The target is an AbrB/MazE/SpoVT family DNA-binding domain-containing protein from a Nitrososphaerota archaeon.

Target sequence: MTNEVLLETTVLSRGERTTVPQRVKELLKLRSTPGKLTKLLWTQEGDEIVVTRGTPQSSFMKTLLSSDGTAAVPKHVREALKLKWTPDKAERILWIQKGNKIIVARYTEVESHILA

Starting antibody Fv, with heavy (HC) and light (LC) chains each numbered sequentially: VH: QVQLQESGPGLVKPSETLSLTCAVSGYSISSGSPWGWIRQPPGKGLEWIGSIYGGRITNYNPSLKSRVTISVDTSKNQFSLKLSSVTAADTAVYYCAGIGIPASLVPNWGQGTLVTVSS VL: QSVLTQPPSVSAAPGQKVTISCSGSSSNIGSMSVSWYQQLPGTAPKLLIYDNNKRPSGIPDRFSGSKSGTSATLGITGLQTGDEADYYCGTLDHSLRYVFGGGTKLEIK

Modelled complex:
Amino acid sequence: MTNEVLLETTVLSRGERTTVPQRVKELLKLRSTPGKLTKLLWTQEGDEIVVTRGTPQSSFMKTLLSSDGTAAVPKHVREALKLKWTPDKAERILWIQKGNKIIVARYTEVESHILA
Amino acid sequence: QVQLQESGPGLVKPSETLSLTCAVSGYSISSGSPWGWIRQPPGKGLEWIGSIYGGRITNYNPSLKSRVTISVDTSKNQFSLKLSSVTAADTAVYYCAGIGIPASLVPNWGQGTLVTVSS
Amino acid sequence: QSVLTQPPSVSAAPGQKVTISCSGSSSNIGSMSVSWYQQLPGTAPKLLIYDNNKRPSGIPDRFSGSKSGTSATLGITGLQTGDEADYYCGTLDHSLRYVFGGGTKLEIK
């Protein structure tokens, strides 16, 4: 059984960007080096969106990790997770460790039951 | 209305694993709400141990995270706590609770069960 | 130290009012709903206020809650000897971790 552990949540910001959590950067061995581009690869594996370190050979859906620690969330990811930026609501992204993989999901509010 | 009841041994030896179960009635634990464990050492404050969201995604107090496992049994509508390698510092009343989602979730607590870690 | 800061104790006479403060940050109280819990001696905590200022059924309106910025306040009026208890604030943070205040002991003198 593969455990799924929540690492952090982030918000989808204006420009369809999000912060990449420090623990995700550590687990994916992402380094901010001046003059060198660090890329994230966003792939769909079944119903999951998996994030990995991009390589020069990767041609699919890469985004740059900016020096401020943010990255664009690709359109295919936003469509798959139903993430939309609006000025009146910040959609929240869950960053989850599942075995050796980092996956992302949309945080969805659920109605609570009010105690009688 | 949602009701929760803790069960498990009240005495655990040092270095062993504390194991508790929370039975939930009146609401399905797999419906996406966070469910979790809170403890209170005698005479001290409340400490959140961890939660499970959507029946699958765990989130743990960083100070305890290497020793904590929270799991669910959806067929029994129960969730469980295992805390490994216990010491006397883990003596506390343990509560299970439905722990809120930020907008409107209201936690409902069990009555608590004292677990003493002693030789 | 607790993530949320509460005074360790407050006291007042029967019939008076008190407030109990709860100080946090933008990552918790500043963006998330606050709950308050009453813990009578020897009992489990009981939800007193949720969603910043709402009362569950059965909680009298002399208990009130409010939130401003990164701080929350529990107000209790018409104090009774049965109100002598520990009071905790709590909230989720941005990482969906639950955080509590250190608790405030209310003494009725």

All structures and binding changes here are computational predictions, not experimental observations.

Step 1 makes HC Y27K and HC S33D in the starting design, which has no reliable pose from which to read contacts. The calculation disfavors the pair. The variant is just as hard to place, so no structural reason emerges, and the start remains the incumbent.

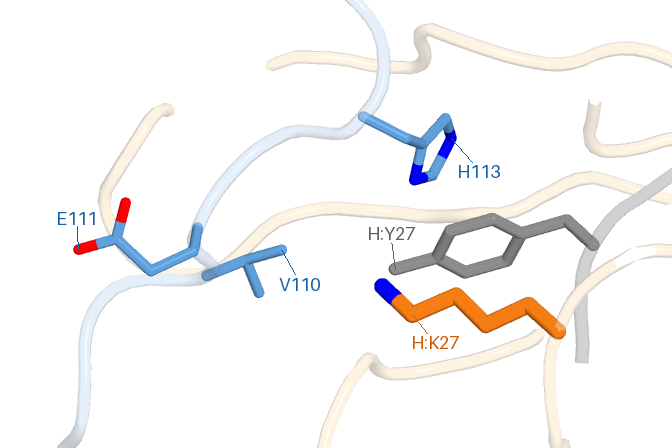
HC Y27K with target V110, E111 and H113, showing the old side chain in gray, the new in orange and target residues in blue. Here and below, any dashes link polar atoms that lie close in one sampled model; a bond that most other predictions lack is treated as absent in the text.

Step 2 tries HC G100H, LC M32F and LC H94N, again without known contacts. This set is favored and becomes the incumbent. A pose emerges: LC N94 hydrogen-bonds to target T9, partly backbone to backbone, and to R92, against which LC F32 also packs. HC H100 grazes target Y107, E109 and V110. The light-chain contacts may anchor the complex.

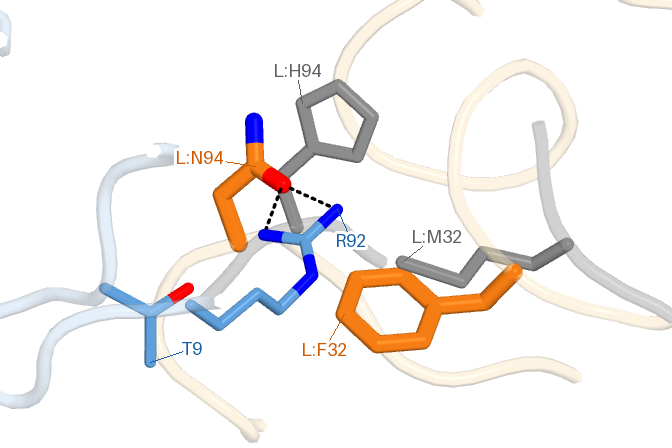
LC H94N and M32F with target T9 and R92.

Step 3 combines HC Y53N and LC S95Q. The tyrosine packs against target L94 and Y107 and bonds to the T108 backbone, while the serine bonds to the target L7 backbone. The calculation disfavors the variant, and its pose becomes uncertain. Asparagine may be too polar for that hydrophobic patch, or glutamine too long to sit beside the strand.

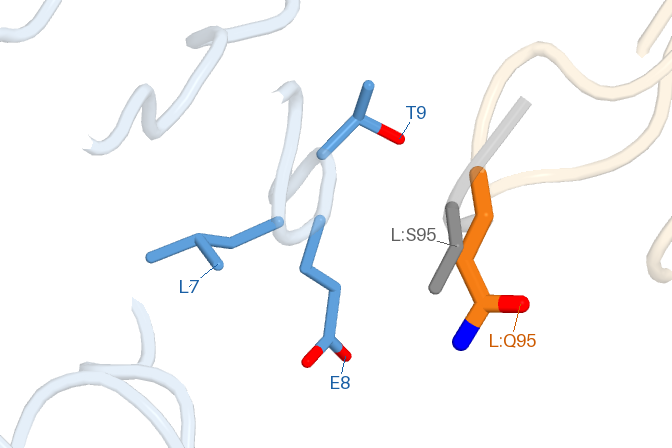
LC S95Q with target L7, E8 and T9.

Step 4 brings HC P107N, LC S95A and LC L96F. The proline has no stable contact, the serine bonds to target L7, and the leucine lies against target L6, T9 and Y107. All three are strongly favored as a group and carried forward. In a shifted pose, LC F96 additionally reaches target R92 and L94, suggesting that the ring fills this largely hydrophobic site better. LC A95 brushes target L6 through T9, and HC N107 brushes S112 and H113. HC I101 gains target Y107, HC P102 moves from V110 to E109, and LC N94 loses its bond to R92.

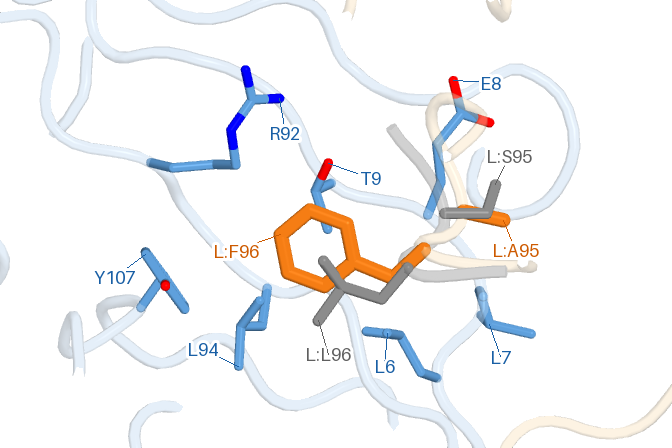
LC L96F and S95A with target L6, L7, E8, T9, R92, L94 and Y107.

Step 5 tests HC N107D, LC F32L and LC N94T, whose old residues respectively skim target S112 and H113, pack on R92 and bond to T9. The result is strongly disfavored. LC T94 keeps the T9 bonds and adds one to target E8, and HC D107 meets target I114, but LC L32 hardly reaches R92. Losing a flat ring against arginine may be costly, as may adding negative charge near the target's acidic loop.

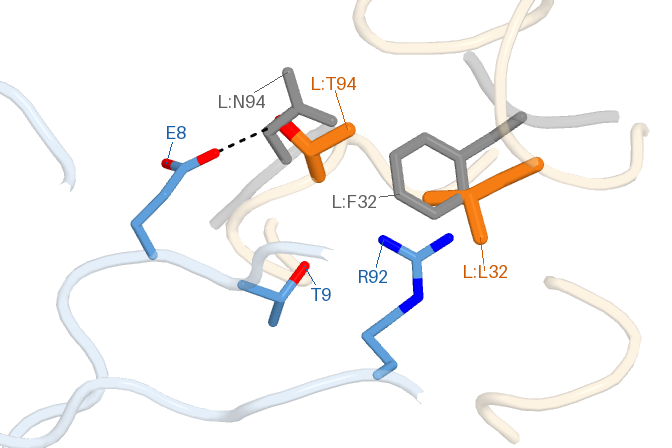
LC N94T and F32L with target E8, T9 and R92.

Step 6 makes HC G32Q, LC F32W and LC Y50R. The glycine grazes target V110, the phenylalanine rests on R92, and the tyrosine has no lasting contact. The calculation is indifferent, so the incumbent stays. HC Q32 bonds to target S112 and LC R50 remains unengaged. LC W32 still covers R92, hinting that either aromatic serves.

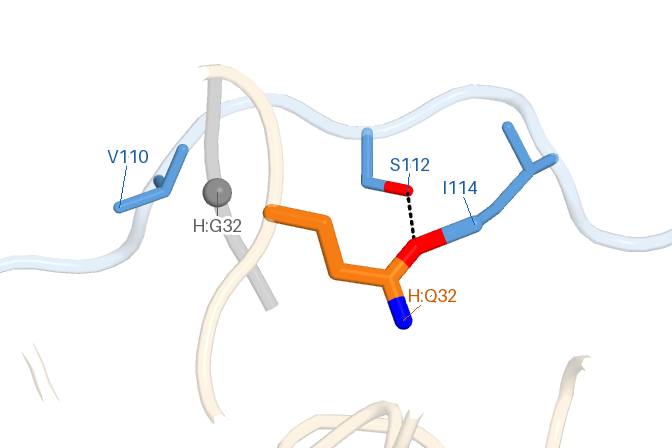
HC G32Q with target V110, S112 and I114, the old binder laid onto the new pose.

Step 7 pairs HC P34S, at a position without steady contact, with HC Y53L, where tyrosine meets target L94, Y107 and the T108 backbone. Favored by the calculation, this becomes the incumbent. HC S34 stays clear of the target, and HC L53 only brushes L94 and Y107. The contacts do not explain the gain, but the tyrosine's hydrogen bond appears dispensable.

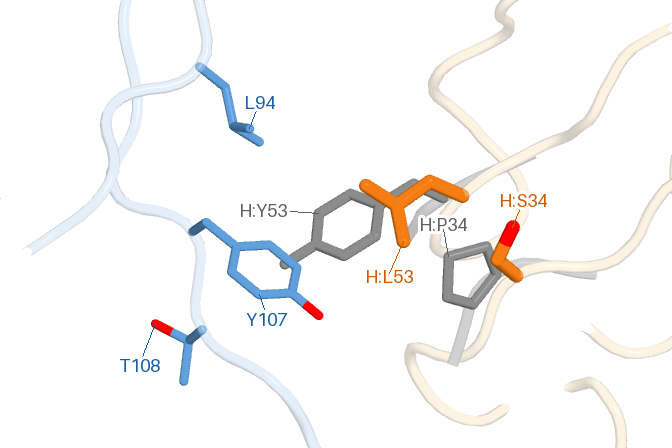
HC Y53L and P34S with target L94, Y107 and T108.

Step 8 introduces HC S31N, G54N and P102K. Only the proline has a steady contact, with target E109. Predicted binding is about unchanged, and the set is not kept. Both asparagines graze target V110, while HC K102 retains the E109 packing and adds a backbone hydrogen bond. These contacts may be too exposed to water to count for much.

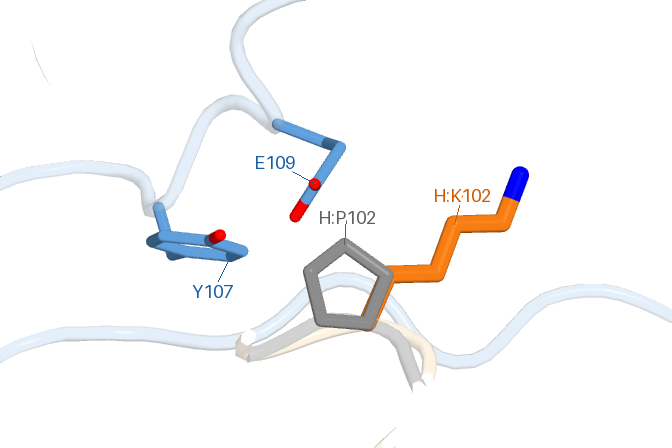
HC P102K with target Y107 and E109.

Step 9 makes HC G32M, HC N108D and LC F32I. The glycine skims target V110, the asparagine is unengaged, and the phenylalanine lies against target R92. The calculation disfavors them. HC M32 packs on V110 and HC D108 finds no partner, while LC I32 lets go of R92, again suggesting that a ring suits that arginine better than a branched chain.

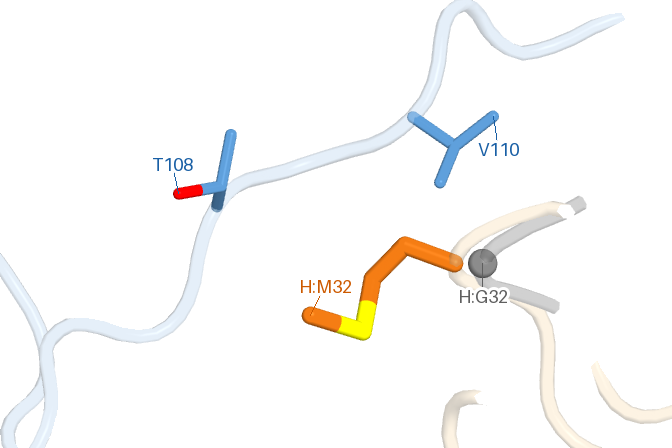
HC G32M with target T108 and V110.

Step 10 tries HC R56L and LC N94S. The arginine packs against target E4 and forms a salt bridge with it, and the asparagine bonds to target T9. This pair is heavily disfavored, and no dependable pose remains. Leucine cannot complement glutamate's charge, a plausible cause, although the serine may contribute.

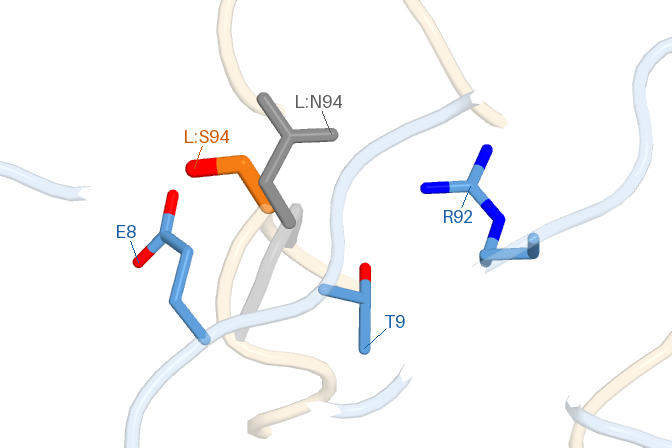
LC N94S with target E8, T9 and R92, the variant laid onto the incumbent's pose.

Step 11 combines HC G32S, HC N107R and LC F96M. The glycine is near target V110, the asparagine now packs on L115, and the phenylalanine spans L6, T9, R92, L94 and Y107. The calculation strongly disfavors the combination. HC S32 bonds to target T108 and HC R107 forms a salt bridge with E109, but the pose shifts. LC M96 reaches only target L6, L7 and E8, and HC T58 loses its backbone pairing with L6. New polar contacts apparently cannot repay the disturbed core.

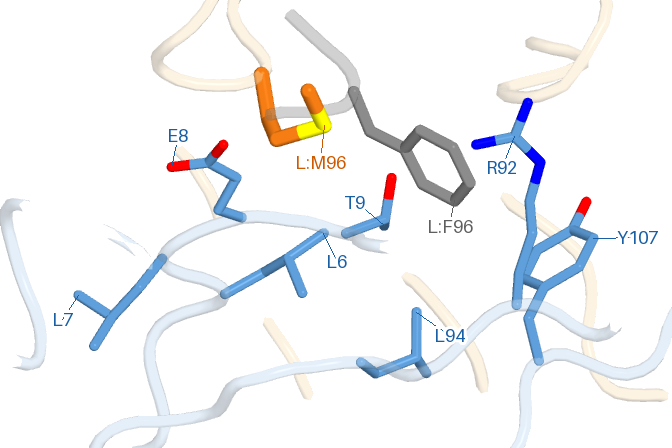
LC F96M with target L6, L7, E8, T9, R92, L94 and Y107.

Step 12 makes HC N108I, at an unengaged position, and LC A95V, where alanine lightly touches target L6 through T9. Both are dropped, the variant being strongly disfavored. HC I108 grazes target H113 and LC V95 packs on L7 and E8. Added contact does not explain a loss, though valine might crowd the strand.

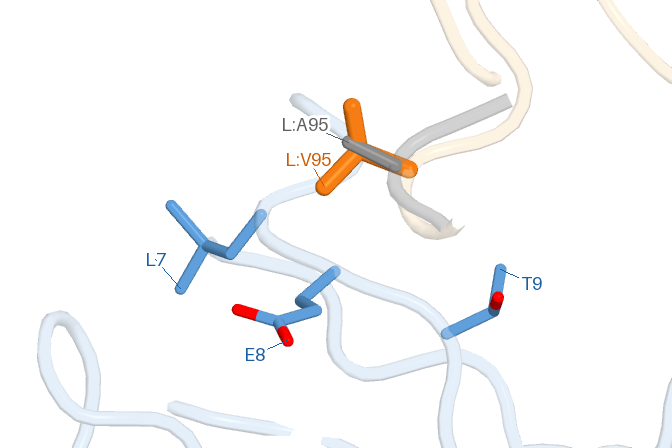
LC A95V with target L7, E8 and T9.

Step 13 tests HC H100V, HC P102K and LC F96L. The histidine brushes target S112, the proline meets E109, and the phenylalanine fills its broad site. The calculation disfavors this by a wide margin. HC V100 packs on target I114 and HC K102 gains a salt bridge with E111, but LC L96 keeps only target L6 and T9. Since the lysine was tolerated in step 8, suspicion falls on the missing ring or histidine.

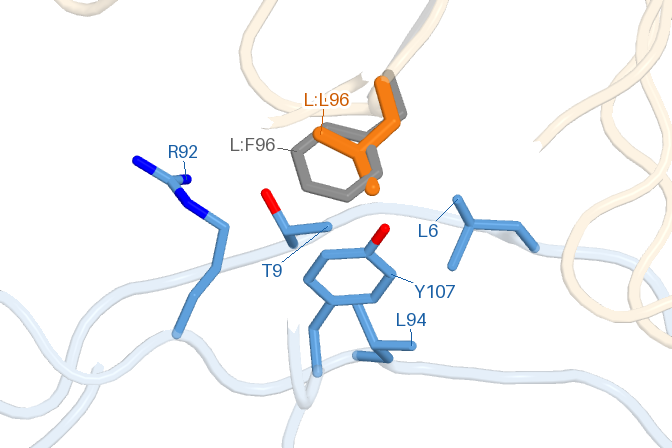
LC F96L with target L6, T9, R92, L94 and Y107.

Step 14 makes HC R56D and I57S, replacing the partner of target E4 and an isoleucine packed against target L6 and I96. The variant is sharply disfavored and cannot be placed reliably. Aspartate probably repels E4, and serine would leave the hydrophobic pair poorly covered.

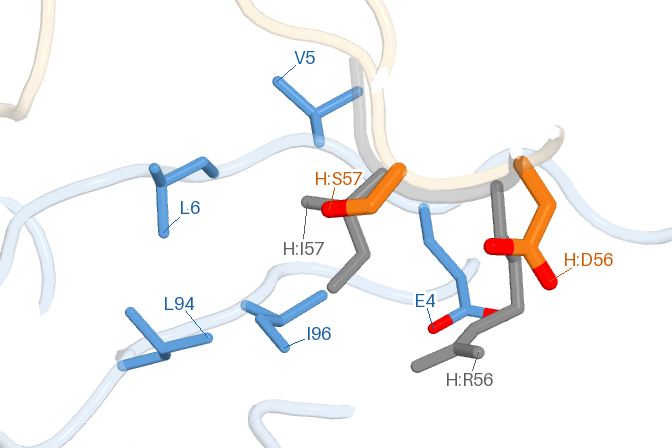
HC I57S and R56D with target E4, V5, L6, L94 and I96, the variant laid onto the incumbent's pose.

Step 15 brings HC Y27N, T58L and P102L. The tyrosine rests on target H113 and the proline on E109. The threonine pairs backbones with target E4 and L6 and makes a further bond to the E4 backbone. The calculation comes out strongly against the set. HC N27 bonds to H113 and HC L102 also reaches target Y107. HC L58 keeps the backbone pairing but loses the further bond, so threonine's hydroxyl may matter.

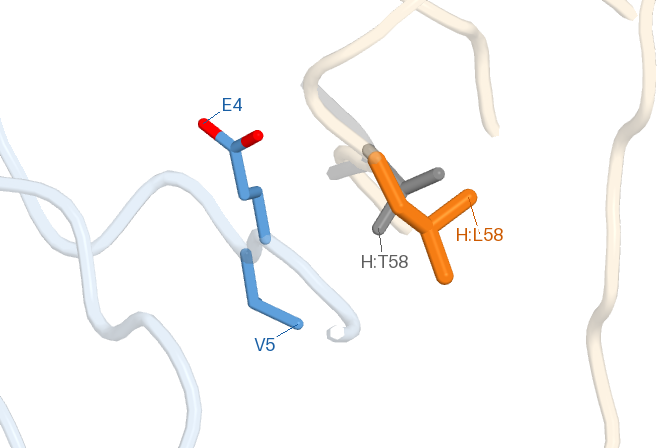
HC T58L with target E4 and V5.

Step 16 pairs HC R56Y, at the salt bridge to target E4, with HC N59H, where asparagine skims target L6. Strongly disfavored, the variant has no trustworthy pose. Every variant lacking this arginine has lost its pose, which points to the charge pair, though each carries a second replacement.

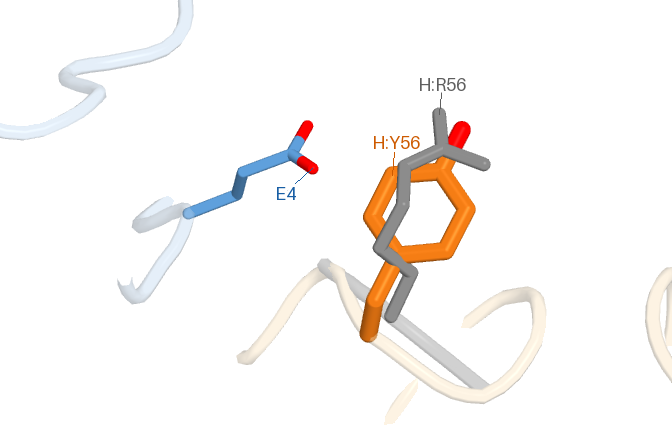
HC R56Y with target E4, the variant laid onto the incumbent's pose.

Step 17 makes HC N107T, LC N94H and LC F96L. The asparagines contact target L115 and T9 respectively, and the phenylalanine occupies the site between target L6 and Y107. Here too the calculation strongly disfavors the change. LC H94 preserves the T9 bonds, but HC T107 barely reaches L115 and LC L96 loses target R92, L94 and Y107. Reduced packing is the likeliest explanation.

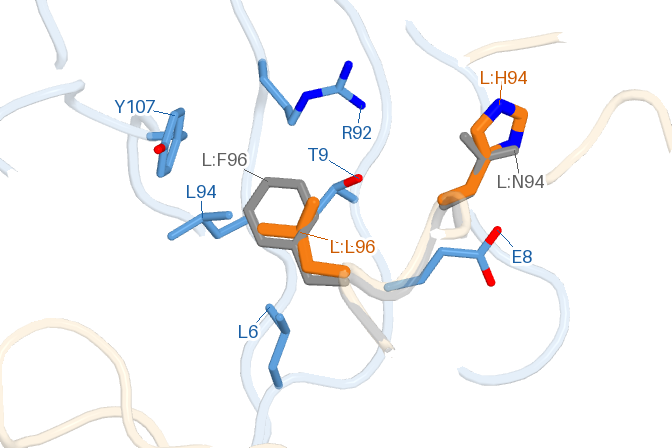
LC F96L and N94H with target L6, E8, T9, R92, L94 and Y107.

The best design overall comes from step 7 and carries HC P34S, Y53L, G100H and P107N with LC M32F, H94N, S95A and L96F. It has a confidently modelled interface and is strongly favored over the start.

Final sequence: VH: QVQLQESGPGLVKPSETLSLTCAVSGYSISSGSSWGWIRQPPGKGLEWIGSILGGRITNYNPSLKSRVTISVDTSKNQFSLKLSSVTAADTAVYYCAGIHIPASLVNNWGQGTLVTVSS VL: QSVLTQPPSVSAAPGQKVTISCSGSSSNIGSFSVSWYQQLPGTAPKLLIYDNNKRPSGIPDRFSGSKSGTSATLGITGLQTGDEADYYCGTLDNAFRYVFGGGTKLEIK

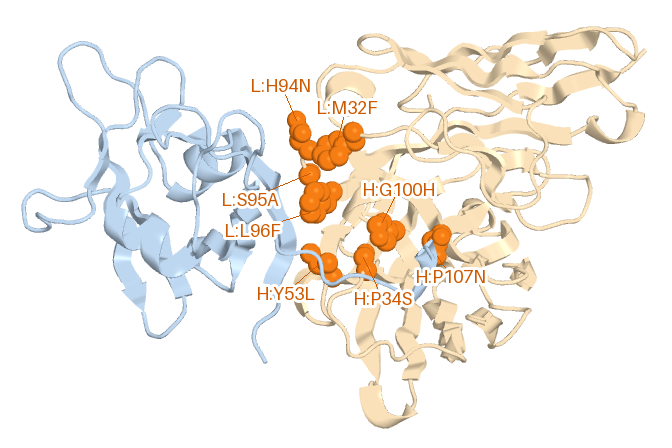
The final complex, with the target pale blue, the binder pale orange and side chains that differ from the start as orange spheres.

The predictions favor a binder that grips the target's E4 to T9 strand and covers the neighboring hydrophobic surface. Because replacements came in groups, individual roles remain inferences. Along the strand, the preferred residues are arginine at HC 56 for target E4, hydrophobic isoleucine at HC 57 for L6 and I96, and threonine at HC 58 for the backbone. At the other end, LC N94 bonds to target T9, with a small residue beside it at LC 95. Aromatic rings are favored at LC 96, spanning target L6, T9, R92, L94 and Y107, and at LC 32, against R92. HC I101, P102, Y27 and N107 add packing on target Y107, E109, H113 and L115 respectively.

The calculation argues against removing the positive charge at HC 56, trading either light-chain ring for an aliphatic side chain, or enlarging LC 95. Extra hydrogen bonds and salt bridges to the target's T108 to H113 stretch bring no predicted gain in the combinations tried.